# Side-chain substitutions in a minibinder against a bacterial flavin reductase

The target was a bacterial protein of the flavin reductase family, and the starting design was a 63-residue helical minibinder.

Target sequence: MKIKLGKKTLLYPMPVFMVGTYDKAGKPDLMAAAWGGVFNEGMVCLCLDRGHKTVANLKERKAFTVAVADSGHVAECDYVGIVSANDEADKLGKAGLTAVKSTAVDAPVIDELPLTLECELVSYDDETEQAVGNIINVIADDSIMTGGKVDPAKLKAITYDPVNHTYIQLGEVVGKAFSDGNKLK

Starting design: SRNRLTASTAAGRRAQLKEMARRLSFDEALEAIRASRYSPAEKEELVEDLYDMFAKGVGPGNN

Backbone model:
Amino acid sequence: MKIKLGKKTLLYPMPVFMVGTYDKAGKPDLMAAAWGGVFNEGMVCLCLDRGHKTVANLKERKAFTVAVADSGHVAECDYVGIVSANDEADKLGKAGLTAVKSTAVDAPVIDELPLTLECELVSYDDETEQAVGNIINVIADDSIMTGGKVDPAKLKAITYDPVNHTYIQLGEVVGKAFSDGNKLK
Amino acid sequence: SRNRLTASTAAGRRAQLKEMARRLSFDEALEAIRASRYSPAEKEELVEDLYDMFAKGVGPGNN
């Protein structure tokens, strides 16, 4: 028996992305967003509210970073998304997060986050609120590498749970893509 | 004040909440919903809207 839940933005997984930008004066800004993914080859998309400071920043700088939030930094990533700068002028410092200038794009890299996409802005659509970026480079901490490849078991990326309002770490490997289906031939 | 939810229509309440969510912490916005005169069902809808807004990244940036 199927249950009808109505019109809801209910999707799993919802990867948690930390979006870094510089404002016009060069001050770093960081936000948490769970409405994003792959747009096309070498391109990322994010649905970002048009009134958010991040949108003003990326229009000004034409660049941003996207870091993959991980289970080792849940408190830091969540804190940045829920605290007003009116209440804490140095949110990054309070969270123990360090912004350093990217060598590839005009945007900050958060040193403690182990996987970062360095992006140039392709477009931002005010009506759909879609930001599209070209991925100029990907940087990864050596701590999440195995055999020259990013290791998802070490990265421990998290997904947002819109039902219970929690973060869920990606689990174990359960199959081989483009292979396990041969069992049914 | 700008920190009170007062709109009489569903669309108005959502728009007012969104504007608040751009300025206030999550806990402050949640308290504004709880302190409102709206019905329990209306408050539940606004709380779900608030979670969606913060998951999208409406919440306050680094000002």
């Amino acid at each position: 028996m199927k249950i009808k839940l109505g019109k809801k933005t209910l999707l799993y997984p919802m990867p948690v992305f930390m979006v870094g930008t510089y404002d016009k004066a060069g001050k770093p800004d960081l936000m948490a967003a769970a409405w994003g993914g792959v747009f096309n080859e070498g391109m990322v998309c994010l649905c970002l509210d048009r009134g958010h400071k991040t949108v003003a920043n990326l229009k000004e700088r034409k660049a941003f970073t996207v870091a993959v939030a991980d289970s080792g930094h849940v408190a830091e990533c969540d804190y940045v998304g829920i605290v007003s700068a009116n209440d804490e002028a140095d949110k990054l410092g309070k969270a123990g997060l360090t912004a350093v200038k990217s060598t590839a794009v005009d945007a900050p890299v958060i040193d403690e986050l182990p996987l970062t996409l360095e992006c140039e802005l392709v477009s931002y659509d005010d009506e759909t609120e879609q930001a599209v970026g070209n991925i100029i480079n990907v940087i990864a901490d050596d701590s999440i590498m195995t055999g020259g490849k990013v290791d998802p078991a070490k990265l421990k990326a998290i997904t947002y749970d819109p039902v219970n309002h929690t973060y869920i770490q990606l689990g174990e490997v359960v199959g081989k893509a483009f292979s396990d289906g041969n069992k049914l031939k | 004040s700008r920190n009170r939810l007062t709109a009489s229509t569903a669309a108005g309440r959502r728009a007012q909440l969104k504007e608040m969510a751009r300025r206030l912490s999550f806990d402050e916005a949640l308290e504004a919903i709880r302190a409102s005169r709206y019905s329990p069902a209306e408050k539940e809808e606004l709380v779900e809207d608030l979670y969606d807004m913060f998951a999208k990244g409406v919440g306050p940036g680094n000002n």

The binder's first helix offered Lys18 and Arg22 to target Asp49, and Phe26 in its second helix rested on target Ile82. The third helix ended with Ala55 against target Ala34 and Tyr160, and Lys56 paired with target Glu129. A C-terminal loop then ran past target His52, Ser84 and Lys91. All structures, and all verdicts on whether a substitution helped, hurt or left binding unchanged, came from computation rather than measurement.

1. P60S replaced a loop proline that lay against target Ser84 and hydrogen-bonded through its backbone to target Lys91. Predicted binding was stronger, and the variant became the running best. Serine kept that bond and settled against target Met31 and Gly81, perhaps because removing the ring let the loop fit more closely.

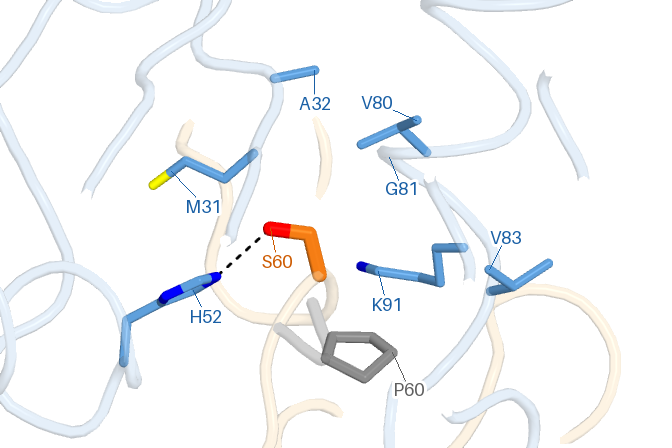
P60S is shown near target Met31, Gly81 and Lys91, with the old side chain gray, the new one orange and target residues blue. In every panel, a dashed line is a polar contact in that particular model; the discussion ignores those that don't recur across predictions.

2. E48D+K56R altered two residues of the third helix. Glu48 had hydrogen-bonded to target His165, while Lys56 had lain along target Trp35, Cys47 and Asp49 to reach Glu129. The variant was far inferior by the score. Asp48 paired with target Lys8 instead, and Arg56 kept the salt bridge but left Cys47 and Asp49. The broader guanidinium group may have fitted poorly, though either substitution could have been responsible.

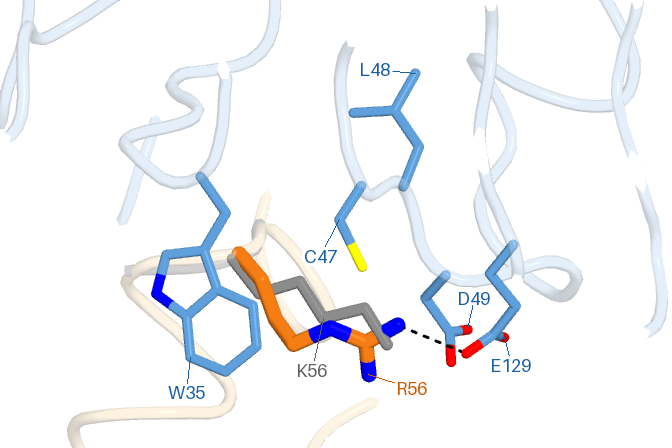
K56R is shown with target Trp35, Cys47, Asp49 and Glu129.

3. R23Q+E28A removed two charges. Arg23, in the first helix, had made backbone hydrogen bonds to target Ser84 and Asn86, and Glu28, in the second, had sat near the like-charged target Asp87. Predicted binding was essentially unchanged, and neither substitution was kept. Gln23 preserved the backbone bonds and Ala28 made no lasting contact, suggesting that neither charge mattered much.

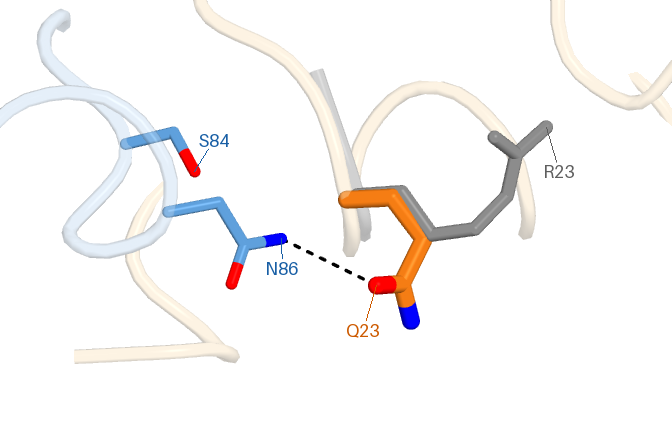
R23Q is shown beside target Ser84 and Asn86.

4. M20I+V58A changed a first-helix methionine with no persistent target contact and a loop valine resting on target Asp49. This variant proved superior by the score, and both substitutions were carried forward. Ile20 remained out of contact, but Ala58 met target Gly81 and formed a backbone bond with target Ala32. Binder Gly59 gained bonds to target Gly81, Ala85 and Lys91. The smaller side chain probably let the main chain approach, although it was not tested alone.

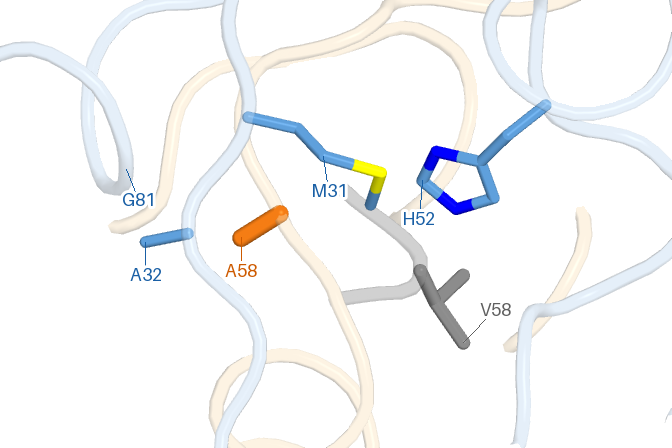
V58A is shown near target Ala32 and Gly81, with the old binder overlaid on the new pose.

5. D52R+N63L replaced a third-helix aspartate that grazed target Trp35 and the terminal asparagine, which brushed target Gly51 to Lys53. Predicted binding weakened. Both new residues stayed peripheral, but binder Gly59 lost its bond to target Ala85, and binder Ser60 lost bonds to target Lys53 and Thr54. The cost may therefore have come indirectly, through the loop.

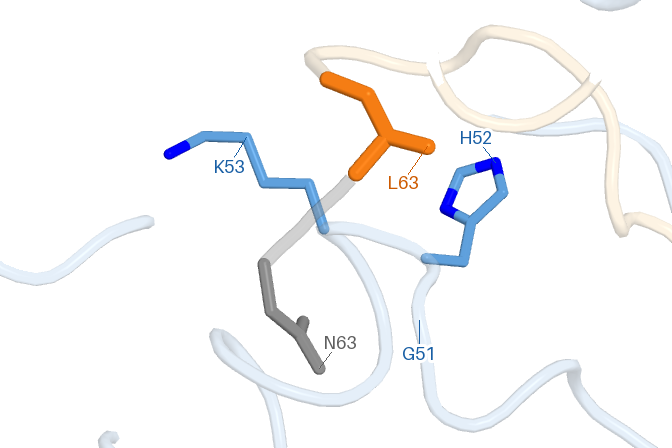
N63L is shown near target Gly51, His52 and Lys53, with the old binder overlaid on the new pose.

6. S60A+N62D changed two loop residues. Ser60 had by now lain against target Met31 and His52, bonding to Lys53 and Thr54, while Asn62 had bonded to target Asn86. The variant was comparable by the score and was not retained. Ala60 kept the packing without the hydrogen bonds, and Asp62 still bonded to Asn86. Small size thus seemed more important at position 60 than the hydroxyl group.

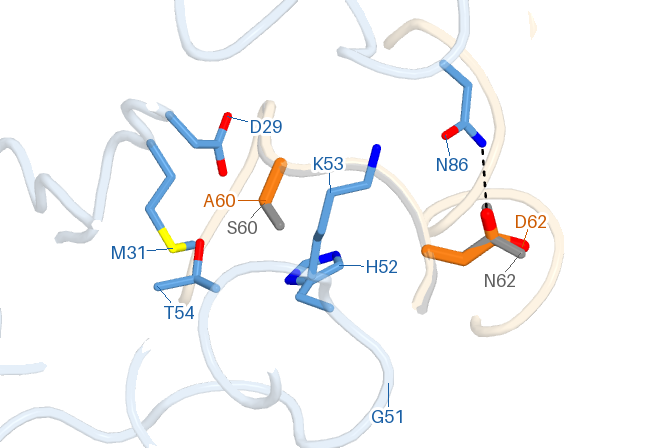
S60A+N62D is shown with target Met31, His52, Thr54 and Asn86.

7. K56F put an aromatic ring in place of the lysine that ran along target Trp35 and Cys47 to Asp49 and paired with Glu129. The result was weaker predicted binding. Phenylalanine touched the same residues but could not form the salt bridge, and binder Ala58 and Gly59 lost their backbone bonds to target Ala32 and Gly81. The site apparently favored a slender, charged chain.

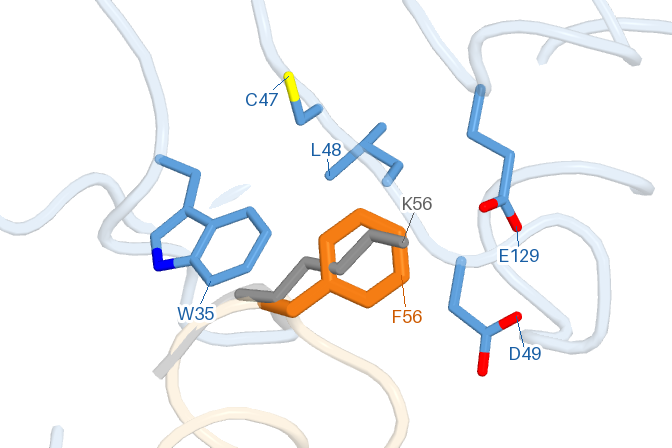
K56F is shown among target Trp35, Cys47, Leu48, Asp49 and Glu129.

8. K56H+A58V replaced the same lysine and the alanine that contacted target Ala32 and Gly81. Predicted binding was much weaker. His56 made hydrogen bonds to target Asp49 and Glu129 but no salt bridge. Val58 returned to Asp49, and binder Gly59 lost the three bonds gained in variant 4. Both substitutions plausibly contributed.

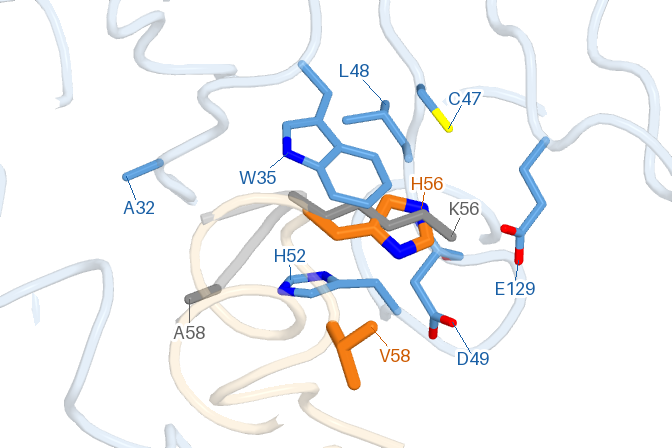
K56H+A58V is shown with target Ala32, Trp35, Asp49 and Glu129.

9. A55I enlarged a third-helix alanine that touched target Tyr160 and shared a backbone bond with target Ala34. By the score, the variant was inferior. Isoleucine kept both interactions and added packing against Ala34, so the contacts did not explain the decline. A β-branched residue may have suited the helix end less well.

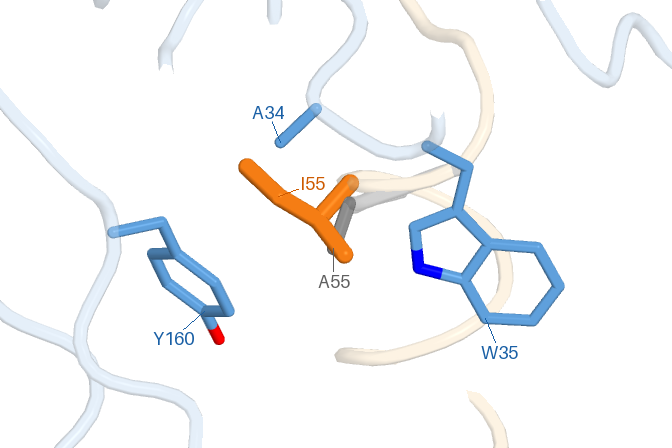
A55I is shown beside target Ala34, Trp35 and Tyr160.

10. S60H introduced an imidazole ring where serine had nestled among target Met31, His52 and Thr54. Predicted binding was far weaker, and the binder shifted on the target. His60 lay against target Ser84 and bonded to Asp87, while binder Arg23 lost its backbone bonds. The ring was probably too large for the space serine had occupied.

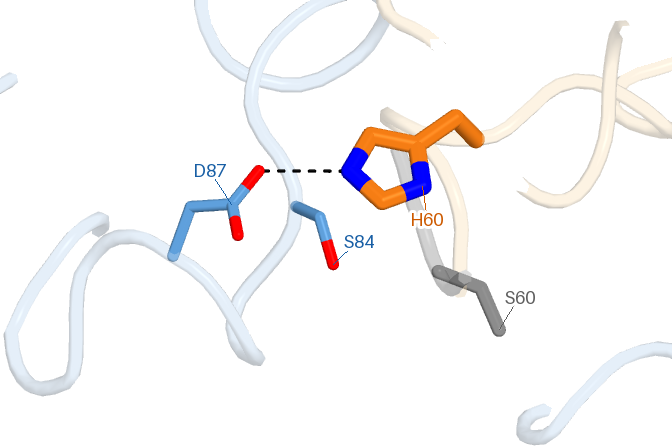
S60H is shown near target Ser84 and Asp87, with the old binder overlaid on the new pose.

11. S60R placed a long, positive side chain at that same site by target Met31 and Thr54. The variant was markedly inferior by the score, and the pose moved again. Arg60 formed a salt bridge with target Asp87, but binder Arg23 and Phe26 lost their backbone bonds. The new ion pair evidently did not compensate for the displacement.

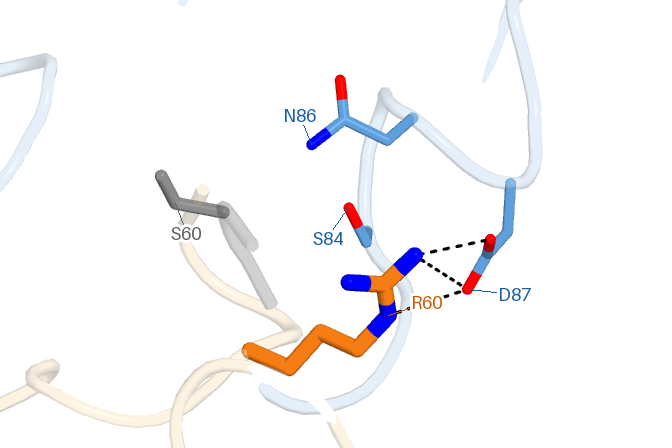
S60R is shown near target Ser84, Asn86 and Asp87, with the old binder overlaid on the new pose.

12. R22K+N62F replaced the first-helix arginine that lay on target Gly51 and paired with Asp49, along with the loop asparagine bonded to target Asn86. Weaker predicted binding followed. Lys22 held no stable contact, and Phe62 occupied the patch at target Asp49, Gly51 and His52. Binder Arg23 and Phe26 also lost backbone bonds. Lysine's shorter reach, competition from the ring, or both may have been responsible.

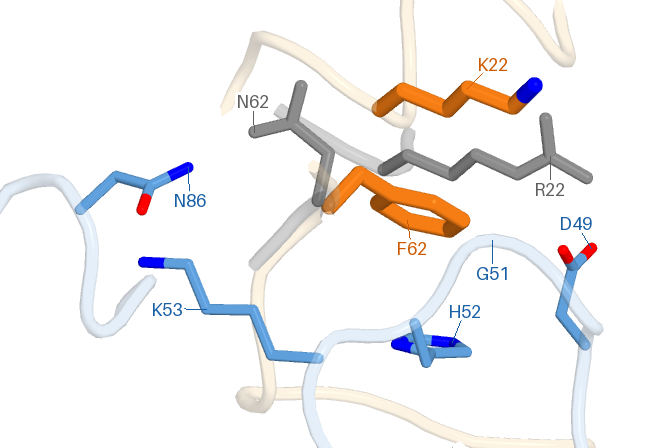
R22K+N62F is shown with target Asp49, Gly51, His52 and Asn86.

13. E42Q+N62A neutralized a third-helix glutamate with no lasting target contact and shortened the asparagine bonded to target Asn86. The variant was superior by the score and became the running best. Gln42 remained out of contact and Ala62 only skimmed the surface, but binder Asn63 now rested on target Ala56, and binder Phe54 on target Gly81. The loop's end may have settled better, though neither substitution could be credited alone.

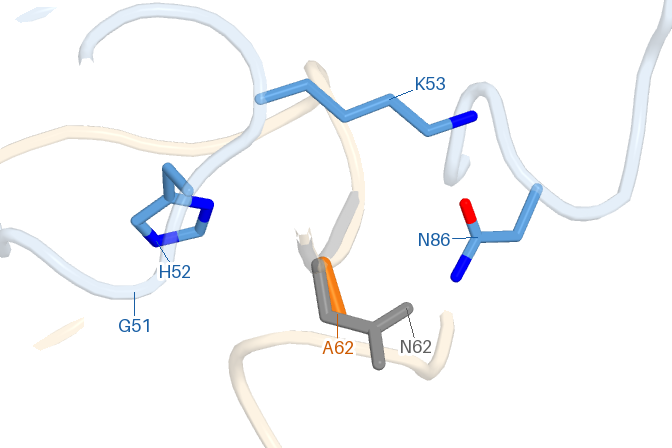
N62A is shown near target Gly51, Lys53 and Asn86.

14. R22Q+D52N removed the charges of Arg22, which spanned target Asp49, Gly51 and His52, and Asp52, which lightly touched target Trp35. Predicted binding became much weaker. Gln22 made only a hydrogen bond to Asp49, while Asn52 stayed marginal. Loss of the arginine's salt bridge and packing was the likelier cause, consistent with variant 12, although position 22 never changed alone.

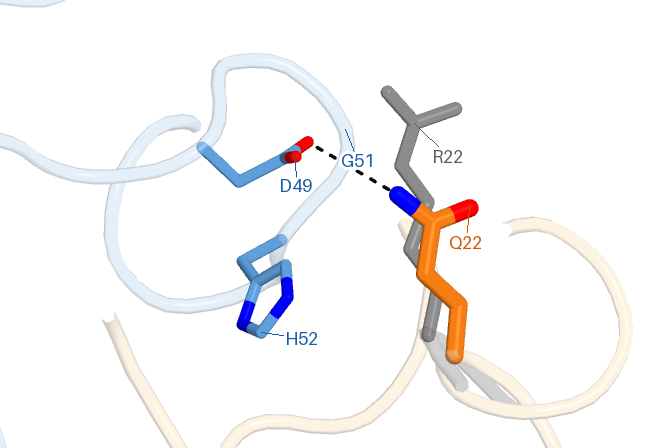
R22Q is shown with target Asp49, Gly51 and His52.

15. S60N+N63Y enlarged two loop residues. Ser60 had touched target Met31 and bonded to His52 and Thr54, while Asn63 had rested on target Lys53 and Ala56 with a backbone bond to Gly51. The score placed this variant far below the running best. Both replacements made only glancing contacts, and binder Gly59 and Gly61 each lost a backbone bond. Added bulk probably unseated the loop.

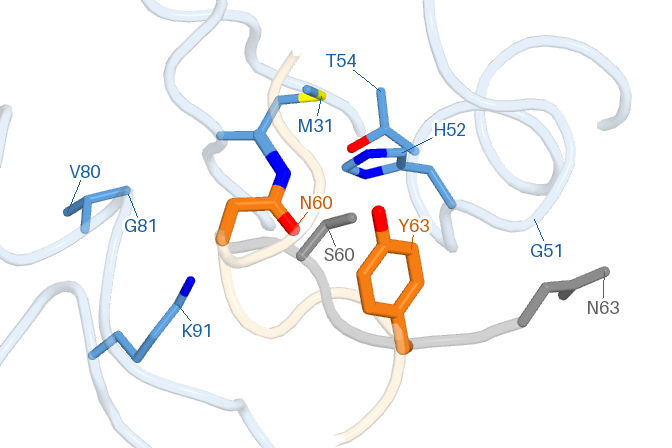
S60N+N63Y is shown with target Met31, Gly51, His52 and Thr54.

The best design overall was variant 13, carrying M20I+E42Q+V58A+P60S+N62A. It was far superior to the start by the score, and its interface was predicted with confidence.

Final design: SRNRLTASTAAGRRAQLKEIARRLSFDEALEAIRASRYSPAQKEELVEDLYDMFAKGAGSGAN

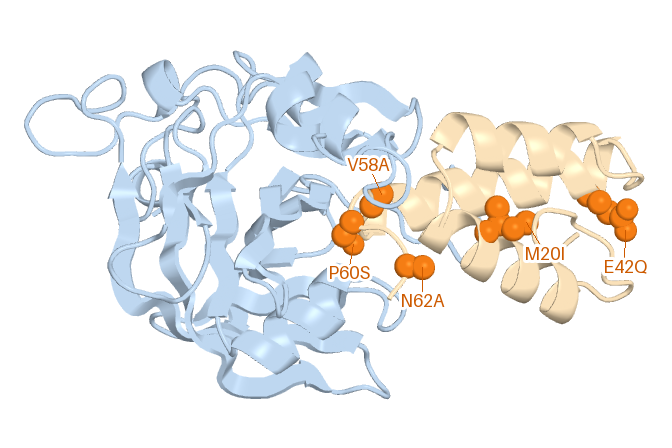
The final complex is shown with the target pale blue, the binder pale orange and the side chains that differ from the start as orange spheres.

Against this target, the predictions favored a compact binder loop at positions 57 to 61, with its backbone bonded to target Ala32, His52, Lys53, Gly81, Ala85 and Lys91. Alanine suited positions 55 and 58, and serine or alanine suited position 60. The best design also had alanine at 62 and asparagine at 63, though the evidence there came from paired substitutions. Two positive side chains flanked the loop: Arg22 for target Asp49, and Lys56 for target Glu129 and the surface by Trp35. Binder Phe26, Tyr51 and Phe54 supplied aromatic packing but were never varied. The predictions disfavored replacing Arg22 or Lys56, even with another basic residue, and adding bulk at positions 55, 58 or 60, even when it brought new contacts.